Mutating an antibody Fv against an XRE family regulator

The surface covered by the binder was a patch of neighbouring helices and short loops on an XRE family transcriptional regulator from Actinomycetes. The binder was an antibody Fv, made of a VH and a VL domain. Every structure and effect described here is a model's prediction, plausible but never checked by experiment.

Target sequence, possibly one domain of the protein: MPENPSPVKAARSRAGLRQADLAAAVGVSRQTVVSLERGDYAPSVYLAIRIARALSSSVEELFPLPEEH

Starting design: VH: QVQLQESGPGLVKPSETLSLTCTVSGYSIANRNNWNWIRQPFGKGLEWMGYIISEDIILFNPSLKNRVTISRDTSKNQFSLKLSSVTAADTAVYYCARLRSDDLPGYWGQGTTVTVSS VL: DIQMTQSPSSLSASVGDRVTITCRASQDIDKQLNWYQQKPGKAPKLLIYYASSLESGVPSRFSGSGSGTDYTFTISSLQPEDIATYFCQQGEDASVTFGGGTKLEIK

Co-folded model of the target and the binder:
């Protein structure tokens, strides 16, 4: 239920990866990456860690808490 | 401008290891990206062999099983292919390439012919 | 992996003709399909990505369409410089596969 696009897309684009590349690197389908980038899906802790490593980033940077209002 | 250039021996004996290097100019390979090896037997189709993004993210074509190794040397801005136990079926033009991503166009090397023959 | 079946394998047409080449994927590839042109002795050149998007600098006579498993590449009016082999390529999987190619000749 994130209100904004995930920073995952921004980090993936900086790394020059296709969605299929990230998906393969972390063991999910390309459609899961699509859902993550739309903000439709919050990953498990272990998946979030694998994504952060694949993108040379941190879980907090990629999956920030939503603004609390 | 990004340019890719393949180099390596043009002739390899059967059962030996084919070894090729791709030199990248105009872009640092340390910045990730998909760095691919793709081959094409004369008059035939293209076969993707694998890619490297980083030392922790490497993928190979399962049809080539355990024969393929891909590595990079960021200090020389190069990535390399090794194909073990070659046969005549491995005779092809070998390309290195960066495939198009969302934001970046793809680039291909000129290709280098490798012949497997005694 | 995802199999790509490309047809026809060869095609002969006259300058000015409309040319159509097809690729069928073994499963839905969600428009993750590229088309390449390859001239003899040269590396493939990307023409179309995402099934229908024209790569920068590619003449508008080239186009692509399709969705799901069935994709089509069209040259609206064949020119002499379009003699080449054309390949499709799926990008749904990281493990990339190509169609078998279509050799295009001018009558």
């Amino acid at each position: 239920m994130p209100e904004n696009p995930s920073p995952v897309k921004a980090a993936r684009s900086r790394a020059g990866l296709r969605q299929a590349d990230l998906a393969a690197a972390v063991g999910v389908s390309r459609q899961t990456v699509v859902s993550l980038e739309r903000g439709d899906y919050a990953p498990s802790v272990y998946l979030a860690i694998r994504i952060a490593r694949a993108l040379s980033s941190s879980v907090e940077e990629l999956f920030p808490l939503p603004e609390e209002h | 401008q990004v340019q890719l250039q393949e180099s390596g021996p043009g002739l390899v004996k059967p059962s030996e290891t084919l070894s090729l290097t791709c030199t990248v100019s105009g872009y640092s390979i340390a910045n990730r990206n998909n760095w691919n090896w793709i081959r094409q037997p004369f008059g035939k189709g293209l076969e993707w062999m694998g890619y490297i993004i980083s030392e922790d993210i490497i993928l190979f074509n399962p049809s080539l099983k355990n024969r393929v190794t891909i590595s990079r040397d960021t200090s020389k801005n190069q990535f390399s292919l090794k194909l073990s136990s070659v046969t005549a079926a491995d005779t092809a033009v070998y390309y290195c390439a960066r495939l198009r991503s969302d934001d970046l166009p793809g680039y291909w090397g000129q290709g280098t012919t490798v012949t497997v023959s005694s | 992996d995802i199999q790509m079946t490309q047809s026809p394998s060869s095609l002969s047409a006259s300058v000015g003709d409309r040319v159509t080449i097809t690729c069928r994927a073994s499963q839905d590839i969600d428009k993750q399909l590229n088309w390449y042109q390859q001239k003899p002795g040269k590396a493939p050149k990307l023409l179309i990505y995402y099934a229908s998007s024209l790569e920068s600098g590619v003449p508008s006579r080239f186009s692509g369409s399709g969705s799901g498993t069935d994709y089509t590449f069209t040259i609206s009016s064949l020119q002499p410089e379009d003699i080449a082999t054309y390949f499709c390529q799926q990008g749904e999987d990281a493990s990339v596969t190509f169609g078998g190619g279509t050799k295009l000749e001018i009558k």

Residues are numbered sequentially along each chain, without an antibody numbering scheme. At the start, VH CDR-H1 lay against target A15, G16, A54 and S56, and CDR-H2 against target L17, D21, A25 and A54. VL met target R18, A20, R30 and Q31. Each step mutated the running best and was compared with it.

Step 1. VH R100A, in CDR-H3, was predicted to be neutral. The arginine had only grazed target R18, and the alanine did the same. Removing a long, charged side chain made no clear difference, which suggested that it contributed little to this interface. The starting design remained the running best.

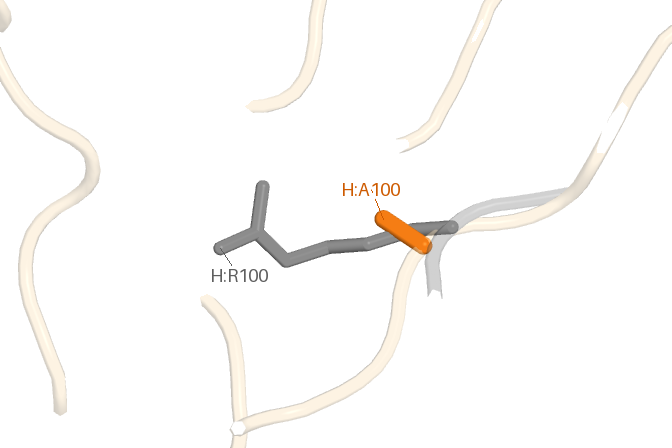
VH R100A, with no target residue near enough to draw; in the close-ups the old side chain is gray, the new one orange and target residues blue. The close-ups each come from a single predicted structure, whose polar contacts are dashed; the text counts only contacts that most of the models share.

Step 2. With VH R32N and VL D93Y together, the design was less likely to bind, by the model. VH R32, in CDR-H1, had packed against target A15 and hydrogen-bonded to target S56 and the backbone of A54. VL D93, in CDR-L3, had only brushed target R18 and A20. The variant could not be placed with confidence. Asparagine may have been too short to replace the arginine, but the tyrosine could also have been responsible. Neither was kept.

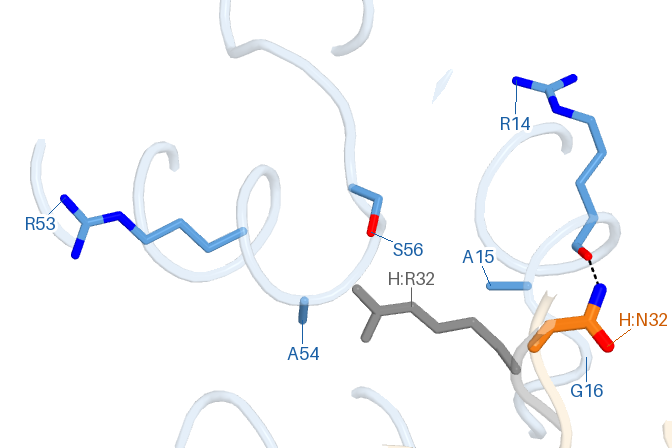
VH R32N beside target residues including A15, A54 and S56.

Step 3. VH D102W weakened the modelled interaction and was discarded. This CDR-H3 aspartate had no persistent contact with the target, and the tryptophan variant had no reliable pose, so contacts did not explain the loss. The position lay near target R12 and S13, polar surroundings that may suit a small acid better than a large ring.

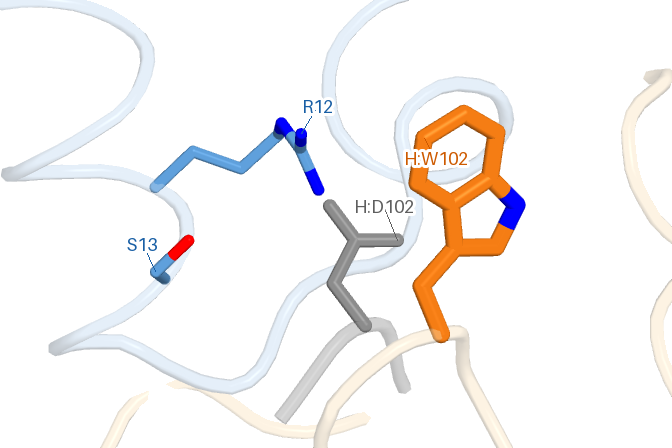
VH D102W near target R12 and S13, with the variant laid onto the earlier design's pose.

Step 4. Predicted affinity fell sharply when VH D102T was combined with VL D93F. The VH aspartate had made no stable contact and the VL aspartate only marginal ones, with target R18 and A20. The model found no convincing placement for the variant. Losing both negative charges beside an arginine-rich surface was a possible cause, though the mutations could not be judged separately. Both were dropped.

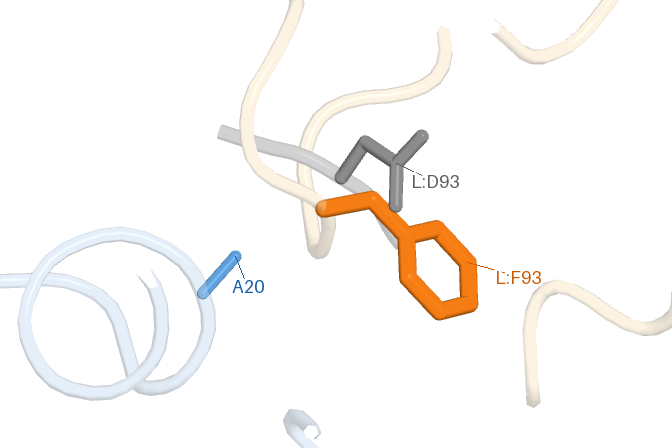
VL D93F near target A20, with the variant laid onto the earlier design's pose.

Step 5. VH S101Y was predicted to be deleterious. The serine, in CDR-H3, had sat at the edge of contact with target R18, and with tyrosine the binding pose became uncertain. A ring may have been too bulky so close to the target loop running from G16 to R18. The serine stayed.

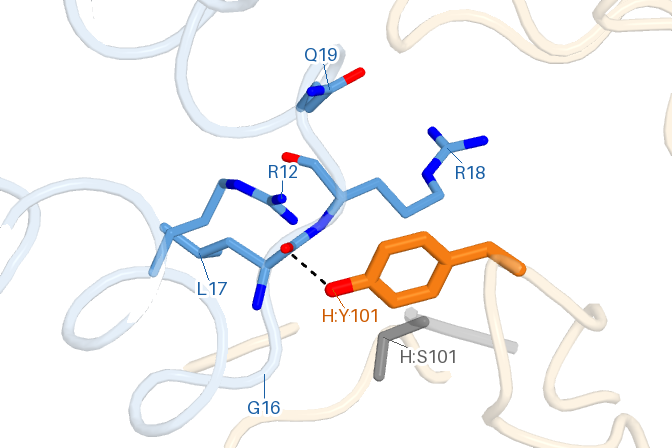
VH S101Y beside target R12, G16, L17, R18 and Q19.

Step 6. The CDR-H2 pair VH Y51I and I53S gave what was expected to be a much weaker binder. VH Y51 had packed against target D21 and hydrogen-bonded to it, while VH I53 had packed against target L17 and D21. No trustworthy pose emerged for the variant. Isoleucine has no side-chain donor for an aspartate, and serine offers little nonpolar surface to a leucine, so either or both could have mattered. The pair was rejected.

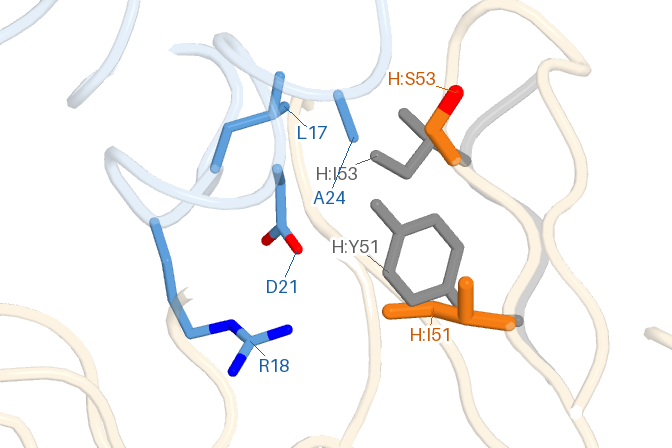
VH Y51I and I53S near target L17, R18, D21 and A24, with the variant laid onto the earlier design's pose.

Step 7. VH N33D with VH L99I left predicted affinity about where it was. VH N33, in CDR-H1, had formed a backbone-to-backbone hydrogen bond with target A15 and packed against G16, whereas the aspartate only skimmed both. At VH 99, in CDR-H3, leucine and isoleucine alike made little contact with target R18. VH I57 also lost its packing on target A54. The contacts did not explain why these losses cost so little, and the starting design was retained.

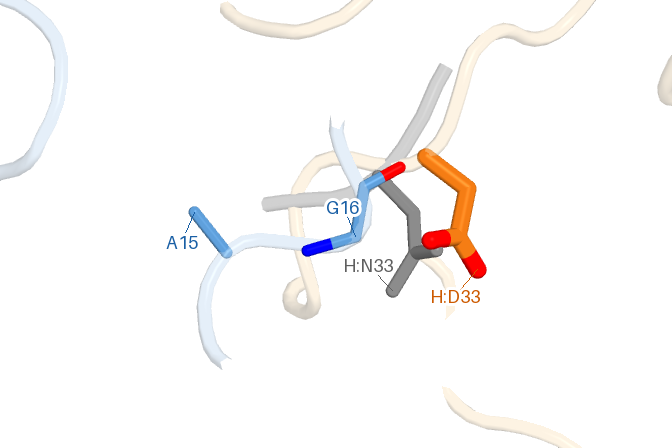
VH N33D beside target A15 and G16.

Step 8. For VL G91N, in CDR-L3, the predicted effect was neutral. The glycine had been barely in reach of target R18, A20 and R30, and the asparagine hydrogen-bonded to R18. There was evidently room for a side chain, but a new hydrogen bond need not bring a net gain, since both partners must give up bonds to water. The mutation was not carried forward.

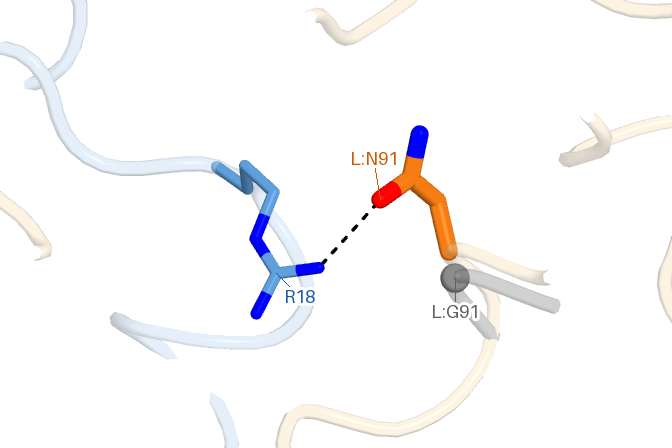
VL G91N beside target R18.

Step 9. Predicted affinity rose substantially with VH I57F. In CDR-H2, the isoleucine had packed against target A25 and A54, and the phenylalanine lay against target D21, A24 and A25. Alanines leave a shallow, nonpolar helix face that a flat ring can cover well, which probably helped. CDR-H3 also engaged: VH S101 gained a hydrogen bond to the backbone of target G16, and VH D102 one to target S13. Part of the benefit may therefore have come from a better seating of the whole Fv. This became the running best.

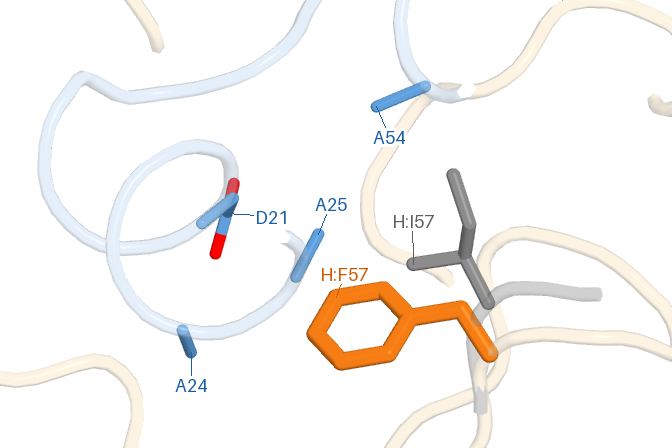
VH I57F with target D21, A24, A25 and A54.

Step 10. VH Y51N made the design more likely to bind, by the model, and was carried forward. Asparagine kept the hydrogen bond to target D21 while giving up the tyrosine's packing there. Elsewhere, VH N34 gained a hydrogen bond to the backbone of target G16, VH L59 packed against target A24 and VH L99 against target R18, although VH R32 lost its packing on target A15. The smaller residue may have let its neighbours settle closer. Taken with step 6, this suggested that the position needed a hydrogen-bond donor more than a ring.

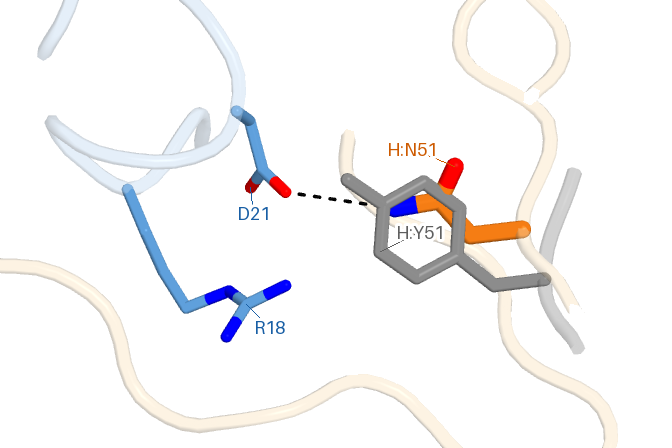
VH Y51N with target R18 and D21.

Step 11. The modelled interaction became far weaker with VL E92V. This CDR-L3 glutamate had packed against target R30 and formed a salt bridge with it. Valine is short and uncharged, and the model could no longer settle on a pose. The charge pair was probably an important anchor for VL, and the glutamate was kept.

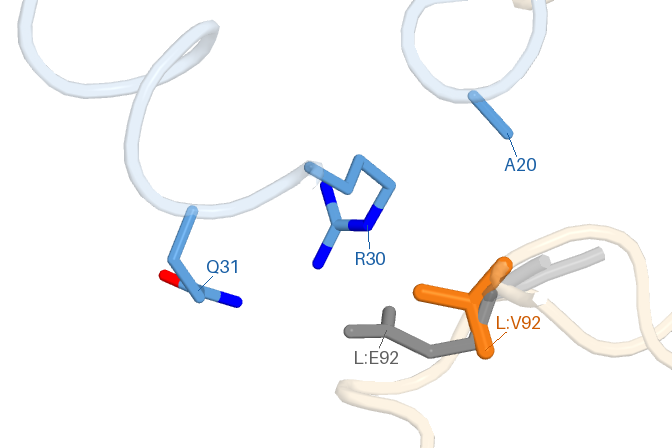
VL E92V near target A20, R30 and Q31, with the variant laid onto the earlier design's pose.

Step 12. Together, VH D102N and VL D93G were predicted to be strongly deleterious. In the running best, VH D102 now formed a salt bridge with target R12 as well as its hydrogen bond to S13, while VL D93 still only brushed target R18 and A20. The variant's placement was unreliable. Asparagine cannot form a salt bridge and glycine can loosen a loop, but this step could not separate those effects. Neither mutation was adopted.

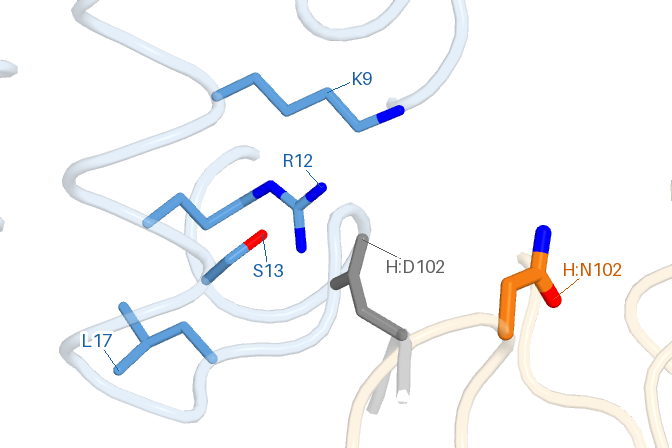
VH D102N near target K9, R12, S13 and L17, with the variant laid onto the earlier design's pose.

Step 13. VH D102L alone was expected to give a far weaker binder, and was set aside. The leucine held no lasting contact, so the links to target R12 and S13 disappeared. The changes spread: VH N34 left the backbone of target G16 to bond with and pack against target D21, VH N51 lost its bond to D21, and VH L59 came off target A24. VH R32 regained its packing on target A15. The aspartate seemed to help hold the wider VH interface in register.

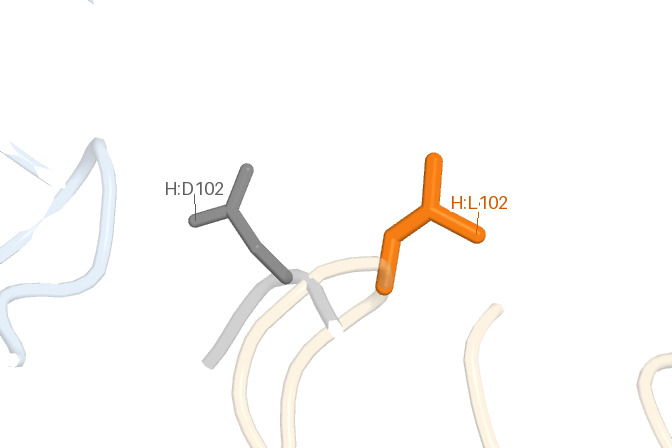
VH D102L, with the old binder laid onto the new pose and no target residue near enough to draw.

Step 14. With VH D102N on its own, predicted affinity again dropped steeply. The contacts with target R12 and S13 were lost, and VH R32, N34, N51 and L59 changed just as in step 13. Asparagine is polar and nearly the same shape as aspartate, so the comparison pointed to the negative charge as the key property. It also showed that VL D93G was not needed to explain step 12. The aspartate stayed.

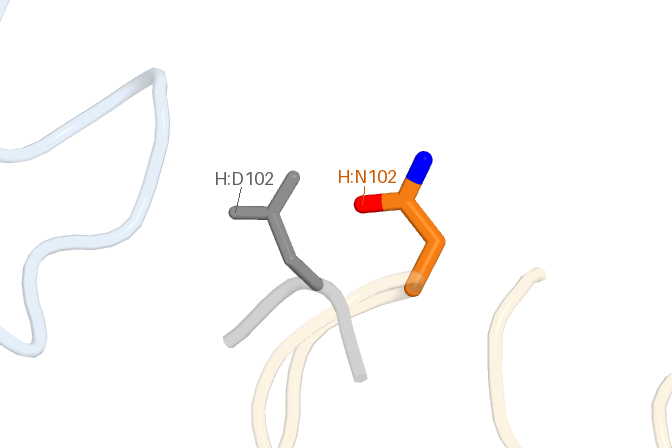
VH D102N, with the old binder laid onto the new pose and no target residue close enough to show.

Step 15. VH L104Q with VL G91D was predicted to be beneficial, and both were kept. In CDR-H3, the leucine had hardly reached target S13 and G16, whereas the glutamine hydrogen-bonded to the backbone of target S13 and R14. These lie near the end of a helix, where carbonyls are often free to accept an amide's hydrogens. The VL aspartate replaced glycine's faint contacts with a salt bridge to target R18. VH S101 also gained packing on target G16, and VH D102 on target S13. Charge may have supplied what asparagine lacked in step 8, but neither mutation was tried alone, so the credit belonged to the pair.

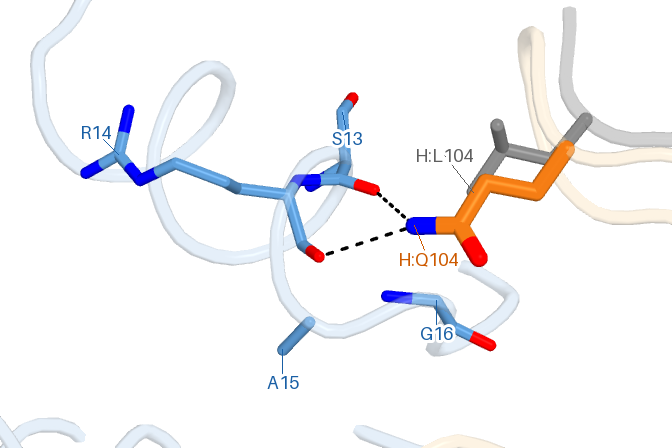
VH L104Q beside target S13, R14, A15 and G16.

The best design overall carried VH Y51N, I57F and L104Q, and VL G91D. By the model, it was far more likely to bind than the starting design, and its interface was predicted with confidence.

Final design: VH: QVQLQESGPGLVKPSETLSLTCTVSGYSIANRNNWNWIRQPFGKGLEWMGNIISEDFILFNPSLKNRVTISRDTSKNQFSLKLSSVTAADTAVYYCARLRSDDQPGYWGQGTTVTVSS VL: DIQMTQSPSSLSASVGDRVTITCRASQDIDKQLNWYQQKPGKAPKLLIYYASSLESGVPSRFSGSGSGTDYTFTISSLQPEDIATYFCQQDEDASVTFGGGTKLEIK

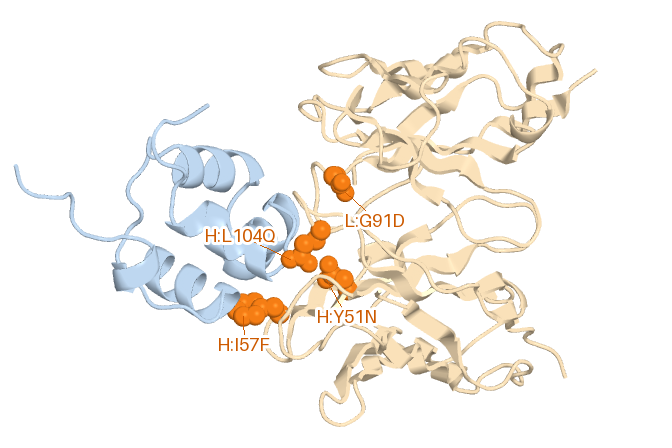
The whole final complex, with the target pale blue, the binder pale orange and side chains that differ from the start as orange spheres.

The predictions favored, first, acidic side chains facing the target's arginines. VH D102 paired with target R12, VL D91 with target R18, and VL D30 and E92 with target R30. The evidence was clearest for VH D102 and VL E92, where single uncharged replacements were very costly.

They also favored small or polar residues along target S13 to G16, where VH N33, N34, S101 and Q104 hydrogen-bonded to the backbone, and a compact donor at VH 51 for target D21. Nonpolar packing came from VH I53, against target L17 and D21, and from the ring of VH F57, which finally rested on target A25, R53 and A54.

The changes to avoid, by the model, were removing the charge at VH 102 or VL 92, putting a bulky ring at VH 101 or 102, and giving up the donor at VH 51 together with the packing at VH 53. VH R32 and VL D93 were changed only in combinations, all predicted to be deleterious, so their individual importance remained uncertain.